The target was DNA polymerase from Rhodopseudomonas.

Target sequence: MTTVADMPLDTILARLRAQTDALRAAGVAKLFVFGSRARGDARPDSDLDVLVKMQPDYKLTWKTPLEIGSICEEATGISTQVTLHGDHLKPRFVERIADDLVEAI

Starting nanobody sequence: ELQLVESGGGLVQAGGSLTVSCAASGFTSDDRTDHWSRQAPGKERELVATIDSGGSTDYADTVKGRFTISRDNAKNTLYLQMNSLKPEDTAMYYCAREEHGEALTFYWGQGTQVTVSG

Co-folded model of the target and the binder:
């Protein structure tokens, strides 16, 4: 059985902010935490949900979300799921997470 | 929540065949793109095969004609059939999922090792 310590949001944010240069180099303009880690109701095995706004004109590749997610995972020790911000986001999704969003970068 | 777990890797002789699998546990949707990528020691990760929501596939030139990506939606499992294996195919093989539902969300597994001996 493997457990992950319940990391408080302020610690998650501090660790992500420590990686600002790496995240910017990977194309990140803004990064928000949402979901259970942002709400404070995460289980120890909950993923870290991040919403990423890419820099204008950054050329996305198939690896880009993986690279961003890996930086976040290395910084926090929490398995990370990456959602890209853009016109494709449906209003239902935006409304569902709106109260959860916490800006890290 | 959604986890992707690869399995089926192992040691195989050159010229042999192997199937690796990627089981998804948790919620899933039909509107997605799945892919396999691989990384050999000291090399960049490379895309191997993709399958989109409509079932269209695409392959890296290095594996065309030898590898087949497929999935079984009822079992929530992605497959990579690898035939005519070469030592150059030795790598950690990763599955990934791009969910297109209400948002664009990316998931990836921890990988399964494939080693091809001459």
């Amino acid at each position: 059985m493997t457990t992950v310590a319940d990391m408080p949001l302020d610690t998650i944010l501090a660790r992500l902010r420590a990686q600002t240069d790496a995240l910017r180099a990977a194309g990140v303009a803004k990064l928000f935490v949402f979901g259970s880690r942002a709400r404070g109701d995460a289980r120890p095995d909950s993923d870290l949900d991040v919403l990423v706004k890419m820099q204008p004109d950054y050329k996305l590749t198939w690896k880009t979300p993986l690279e961003i997610g890996s930086i976040c995972e290395e910084a926090t020790g929490i398995s990370t799921q990456v959602t890209l911000h853009g016109d494709h986001l449906k209003p239902r999704f935006v409304e569902r997470i709106a109260d959860d969003l916490v800006e890290a970068i | 929540e959604l986890q992707l777990v690869e399995s089926g890797g192992g040691l195989v002789q050159a010229g042999g065949s192997l199937t690796v699998s990627c089981a998804a546990s948790g919620f899933t949707s039909d509107d997605r793109t799945d892919h396999w990528s691989r990384q050999a020691p000291g090399k960049e990760r490379e895309l191997v095969a993709t399958i989109d929501s409509g079932g269209s596939t695409d392959y890296a030139d290095t594996v065309k004609g030898r590898f087949t990506i497929s999935r079984d939606n009822a079992k929530n499992t992605l497959y990579l059939q690898m035939n005519s294996l070469k030592p150059e195919d030795t790598a950690m093989y990763y599955c990934a999922r791009e969910e297109h539902g209400e948002a664009l969300t990316f998931y990836w597994g921890q990988g399964t090792q494939v080693t091809v001996s001459g």

All structures were computed, and the effects on binding drawn from them are predictions that no experiment has checked.

The first design carried Thr105→Asp in the binder's CDR3 loop (numbering is sequential along each chain), and the modelled interaction became much weaker. Thr105 had formed a hydrogen bond with target Thr83, whereas the aspartate variant could not be placed reliably. Exchanging a neutral hydroxyl for a carboxylate, which cannot donate a hydrogen bond and is costly to strip of water, may have spoiled that pairing.

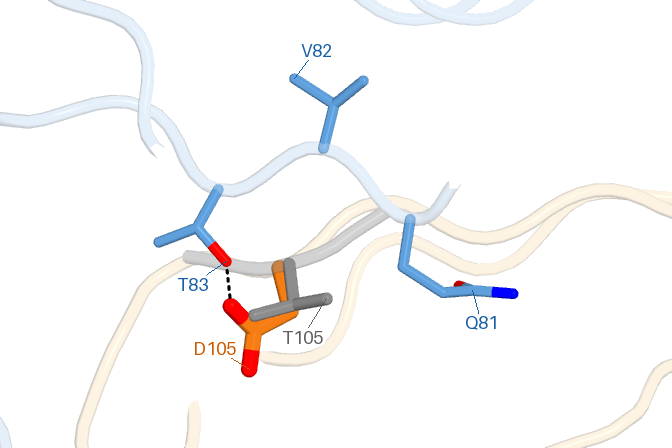
Thr105→Asp beside target Gln81, Val82 and Thr83, with the old side chain gray, the new one orange and target residues blue. Here and below, any dashes link polar atoms that lie close in one sampled model; the description keeps to bonds found in a majority of the models.

Asp31→Asn, in CDR1, left the modelled interaction essentially unchanged. Neither residue kept in contact with the target, so the charge here seemed to matter little. A hydrogen bond appeared between binder Trp108 and target Glu73 without evident benefit, and the starting sequence was retained.

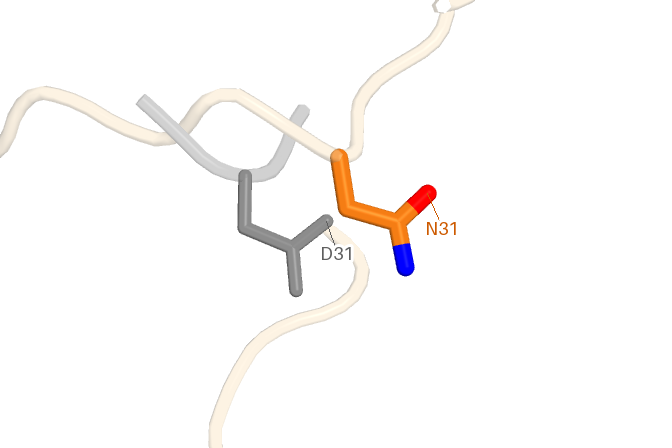
Asp31→Asn, with no target residue near enough to show.

With Ala103→Lys/Leu104→Phe/Phe106→Arg in CDR3, the modelled interaction was far weaker. Ala103 had rested against target Phe93, Leu104 against target Leu84 and His88, and Phe106 against target Pro65 and Leu84. No dependable arrangement emerged for the variant. Two long, positive side chains probably suited these largely nonpolar partners poorly, although the three effects could not be separated.

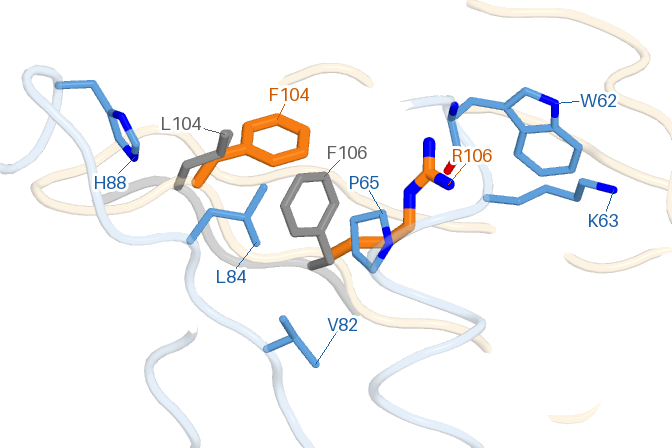
Phe106→Arg and Leu104→Phe overlaid on the earlier pose, near target Trp62, Pro65, Val82, Leu84 and His88.

The single replacement Leu104→Asn greatly weakened the modelled interaction. Besides touching target Leu84 and His88, the leucine had shared a main-chain hydrogen bond with that same Leu84. Asparagine is similar in size but polar, and the uncertain placement of this design suggested that the backbone bond needed nonpolar packing beside it.

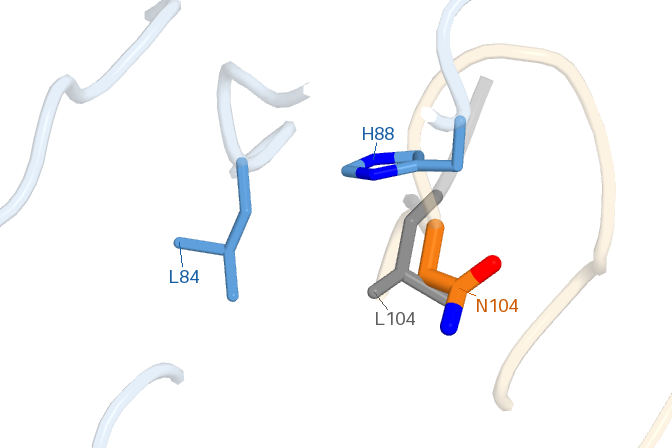
Leu104→Asn overlaid on the earlier pose, beside target Leu84 and His88.

Leu104→Phe on its own also gave a much weaker modelled interaction. The side chain remained hydrophobic, yet the binder no longer settled convincingly against target Leu84 and His88. Shape apparently mattered too, with a broad, rigid ring fitting less well than branched leucine.

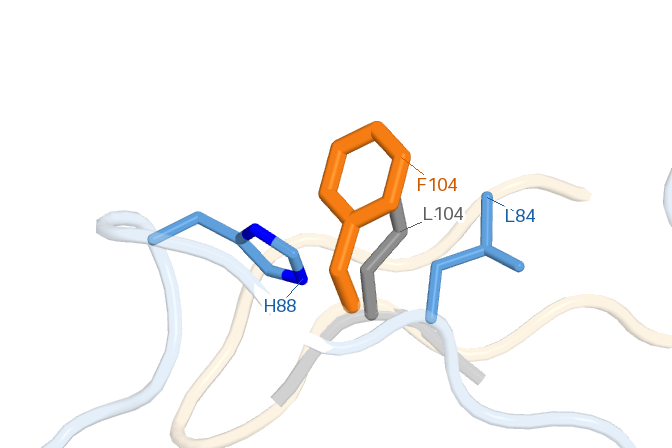
Leu104→Phe next to target Leu84 and His88.

Arg32→Val, in CDR1, made the modelled interaction stronger, and this became the best design so far. Neither arginine nor valine touched the target consistently, so direct contacts did not explain the gain. Trading a long, charged side chain for a compact, neutral one may have acted through the binder's own conformation or charge.

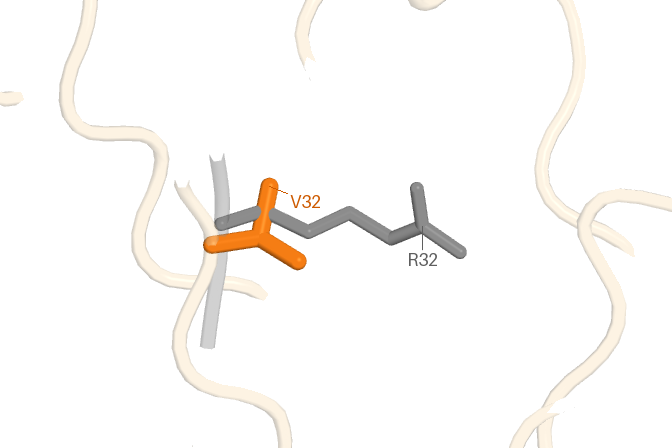
Arg32→Val, with no target residue close enough to be drawn.

Added to the Val32 design, His35→Met/Glu102→Trp/Phe106→Tyr left the modelled interaction far weaker. His35 had lain against target Trp62, Glu102 had formed salt bridges with target Arg92 and Arg96, and Phe106 had covered target Pro65 and Leu84. The variant had no well-defined position. Losing the carboxylate between two arginines was a plausible cause, but either accompanying replacement could have contributed.

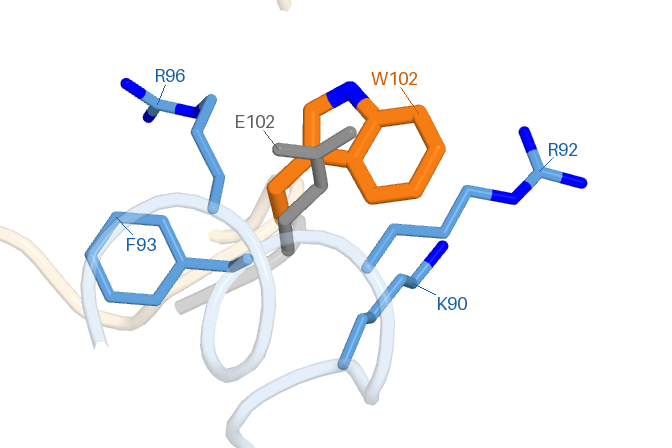
Glu102→Trp among target Lys90, Arg92, Phe93 and Arg96.

The combination Val32→Thr/Glu98→Met/Ala103→Gly weakened the modelled interaction sharply. Of the three original residues, only Ala103 had a steady partner, target Phe93, and the new complex was too uncertain to assign contacts. Glycine removed the methyl group that met the ring and may have loosened CDR3, though indirect effects from the other two positions remained possible.

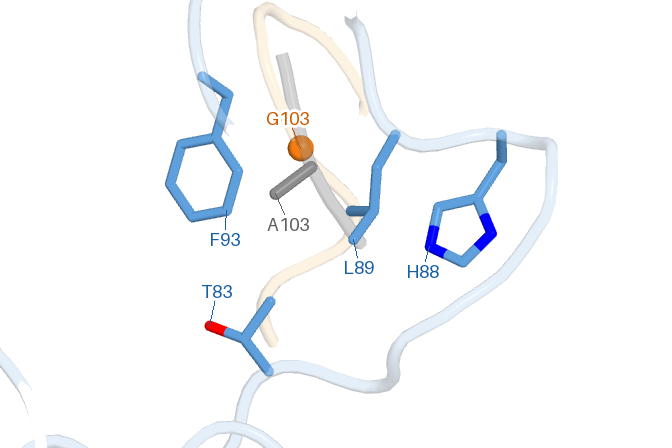
Ala103→Gly near target Thr83, His88, Leu89 and Phe93.

After Glu99→Asp/His100→Tyr/Gly101→Ala in CDR3, the modelled interaction grew stronger. Gly101 had only grazed target Lys90, whereas Ala101 made a backbone hydrogen bond to it, perhaps because alanine restricted the loop's flexibility. Binder positions 99 and 100 had no lasting target contact before or after. Elsewhere, binder Glu44 regained the salt bridge to target Lys63 seen in the starting complex, while binder Glu102 stopped packing against target Lys90. The gain belonged to the group, and all three replacements joined Val32 in the best design so far.

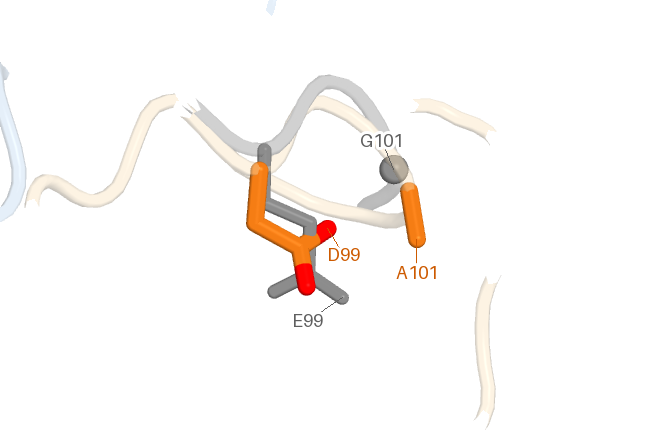
Gly101→Ala and Glu99→Asp, shown without target residues.

Ala103→Thr/Leu104→Asn/Thr105→Gln produced a much weaker modelled interaction. This stretch of the binder had packed against target Phe93, Leu84 and His88 and hydrogen-bonded to target Thr83. Once it was altered, no trustworthy binding geometry remained. Asn104 had already been damaging alone and might have sufficed here, so little could be inferred about its neighbours.

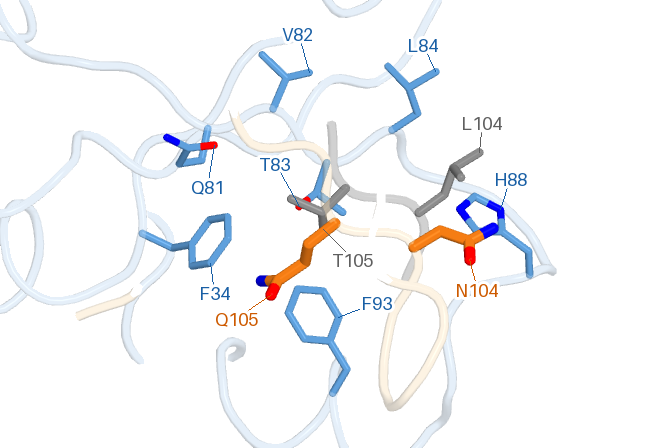
Leu104→Asn and Thr105→Gln with target residues including Thr83, Leu84, His88 and Phe93.

Leu104→Phe was then made in the best design so far, and the modelled interaction again became far weaker. Leucine's packing and backbone bond with target Leu84 gave way to an ill-defined complex. The replacements at binder positions 32 and 99 to 101 had apparently done nothing to accommodate an aromatic ring here.

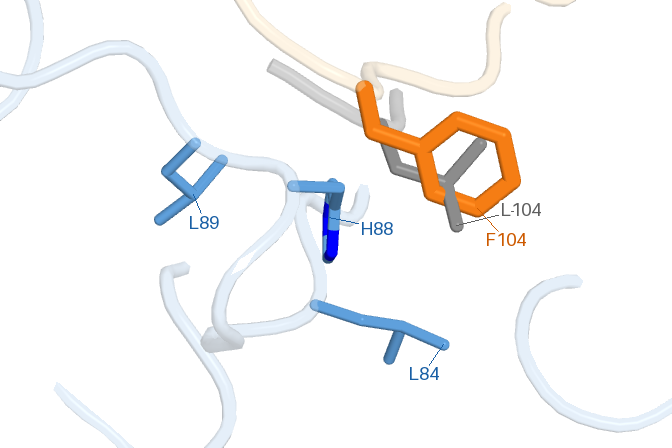
Leu104→Phe beside target Leu84, His88 and Leu89.

The reversal Asp99→Glu weakened the modelled interaction. Neither acid had a steady target partner, leaving no contact to account for the difference. This design did isolate one member of the earlier trio, however, and showed that aspartate was preferred in this setting. With the same charge and one fewer methylene, it may have supported the loop's shape better.

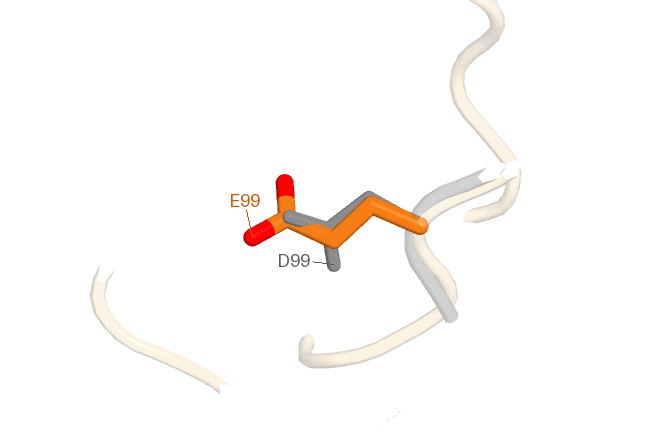
Asp99→Glu, with no target residue within drawing distance.

A design with Gly54→Ala/Glu98→Trp/Ala101→Tyr had a weaker modelled interaction than the best design so far. Position 54, in CDR2, still made no steady contact, and Tyr101 preserved the backbone bond to target Lys90. Unlike glutamate, Trp98 reached target Pro65 and Leu84, while binder Phe106 lost target Leu84 and met target Leu66 instead. The large indole may have competed with phenylalanine for one hydrophobic patch, though its effect was not tested separately.

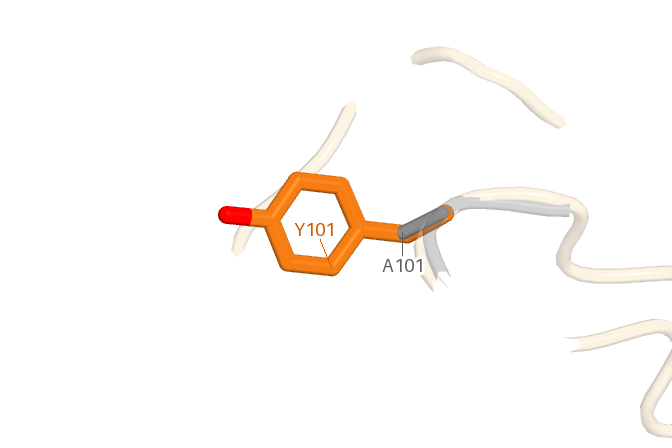
Ala101→Tyr, shown without target residues.

Gly54→Ala/Tyr100→His/Ala103→Gly made the modelled interaction much weaker. Binder positions 54 and 100 remained without steady contacts. Where Ala103 had packed against target Phe93, Gly103 merely brushed target His88 and Leu89, and neighbouring binder Glu102 lost its salt bridge to target Arg92. This suggested that the alanine helped seat the loop, although Gly103 again came with other replacements.

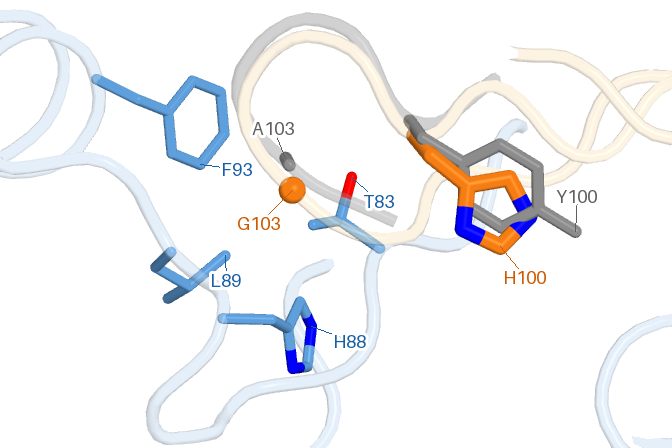
Ala103→Gly and Tyr100→His with target Thr83, His88, Leu89 and Phe93.

With Glu102→Asp/Phe106→Ile/Tyr107→Phe, the modelled interaction weakened greatly. Glu102 had bridged target Arg92 and Arg96, Phe106 had met target Pro65 and Leu84, and Tyr107 had leaned on target Gln81. The variant could not be positioned with confidence. A shorter acid might have fallen short of the arginines, and isoleucine lacked the flat ring, but neither effect could be distinguished from losing the tyrosine hydroxyl.

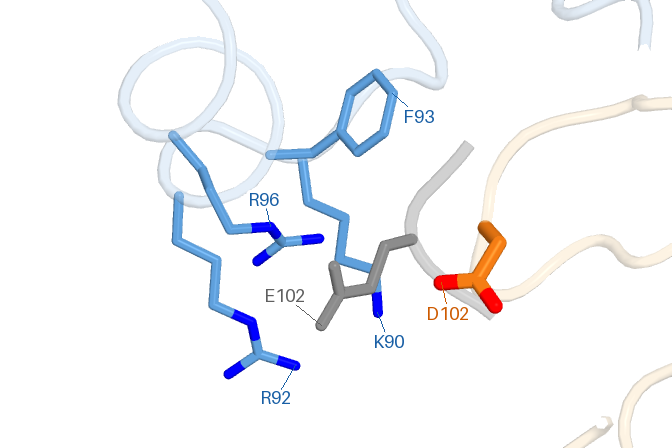
Glu102→Asp overlaid on the earlier pose, among target Lys90, Arg92, Phe93 and Arg96.

Ala103→Asp alone led to a far weaker modelled interaction. Alanine's methyl group had suited the nonpolar ring of target Phe93, and with aspartate no reliable complex was predicted. The likely difficulty was fitting a larger, charged group into a close contact that offered it little compensation for lost water.

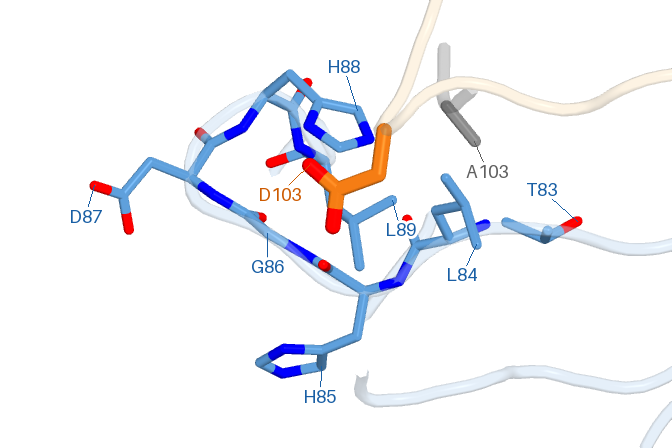
Ala103→Asp overlaid on the earlier pose, beside the target segment from Thr83 to Leu89.

The replacements Ala101→Glu/Phe106→Tyr/Tyr107→Ser left the modelled interaction much weaker. The original residues had engaged target Lys90, the target's Pro65 and Leu84 patch, and target Gln81, respectively, but their successors could not be located reliably. A hydroxyl added to the nonpolar contact at 106, or the ring removed at 107, could each have hurt, as could the new charge at 101.

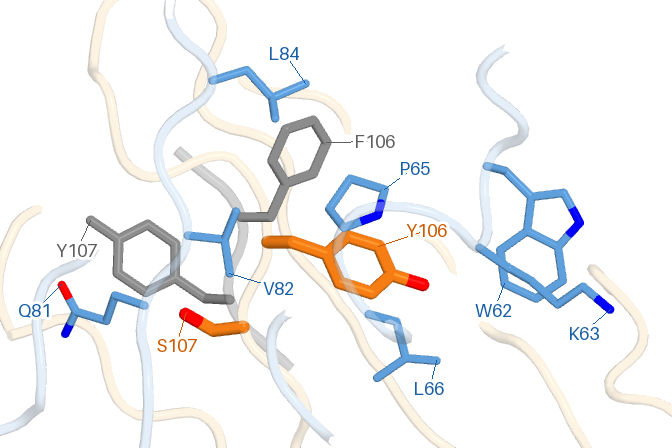
Phe106→Tyr and Tyr107→Ser overlaid on the earlier pose, near target Pro65, Leu66, Gln81, Val82 and Leu84.

Under Thr105→Asn/Phe106→Met/Tyr107→Asn, the modelled interaction became far weaker. These binder residues had run alongside the target strand from Gln81 to Leu84, with a main-chain hydrogen bond joining binder Phe106 to target Val82. The variant's placement was doubtful. Removing two aromatic rings and a strand-favoring threonine together may have undermined both packing and backbone pairing.

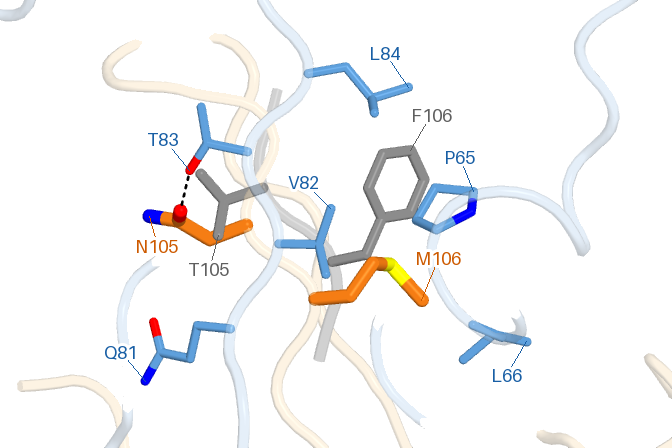
Phe106→Met and Thr105→Asn near target Pro65, Leu66 and Gln81 to Leu84.

Thr105→His weakened the modelled interaction severely. Threonine's hydrogen bond to target Thr83 had no identifiable successor, because the complex was poorly defined. Histidine can form hydrogen bonds but, like aspartate, lacks a hydroxyl and a branched β-carbon. Both results thus pointed to a need for threonine's particular geometry beyond simple polarity.

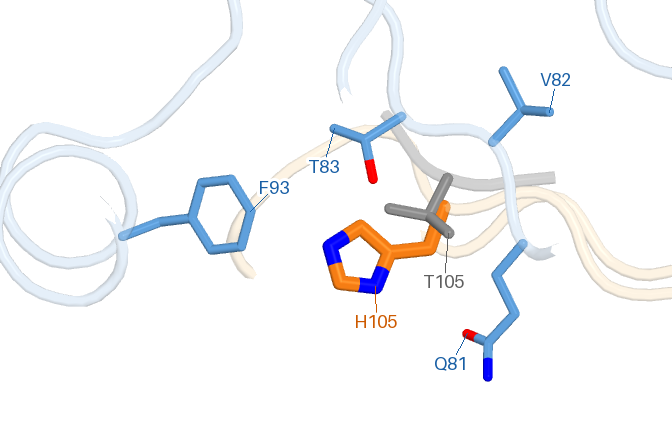
Thr105→His beside target Gln81, Val82, Thr83 and Phe93.

The best design overall carried Arg32→Val/Glu99→Asp/His100→Tyr/Gly101→Ala. Its modelled interaction was much stronger than that of the starting nanobody, and its interface was predicted with moderate confidence.

Final sequence: ELQLVESGGGLVQAGGSLTVSCAASGFTSDDVTDHWSRQAPGKERELVATIDSGGSTDYADTVKGRFTISRDNAKNTLYLQMNSLKPEDTAMYYCAREDYAEALTFYWGQGTQVTVSG

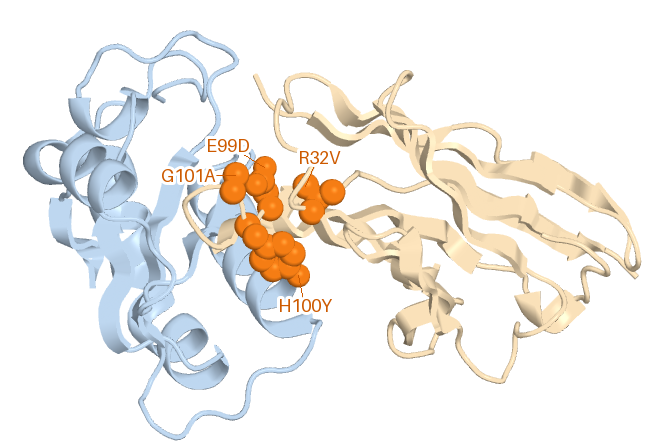
The whole final complex, with the target pale blue, the binder pale orange and side chains that differ from the start as orange spheres.

The predictions favored a binder whose CDR3 paired its backbone with target Val82, Leu84 and Lys90 and presented closely fitted side chains. These were a long acid, Glu102, for target Arg92 and Arg96; a small nonpolar Ala103 for target Phe93; an aliphatic Leu104 for target Leu84 and His88; and Thr105 for target Thr83. Aromatic Phe106 covered target Pro65 and Leu84, and Tyr107 met target Gln81. Single replacements supported the preferences at 103 to 105, whereas those at 102, 106 and 107 rested on contacts and grouped replacements. Around this core, binder His35, Ser37, Arg45 and Leu47 gathered about target Trp62, binder Glu44 paired with target Lys63, and binder Trp108 lay against target Leu66, Gly69 and Val82.

The models disfavored aspartate at binder position 103, a polar or aromatic residue at 104, and aspartate or histidine at 105, and every design that altered positions 102 to 107 fared much worse. Predicted gains came from leaving that segment intact and changing residues outside it, with valine at 32 and aspartate at 99 alongside Tyr100 and Ala101.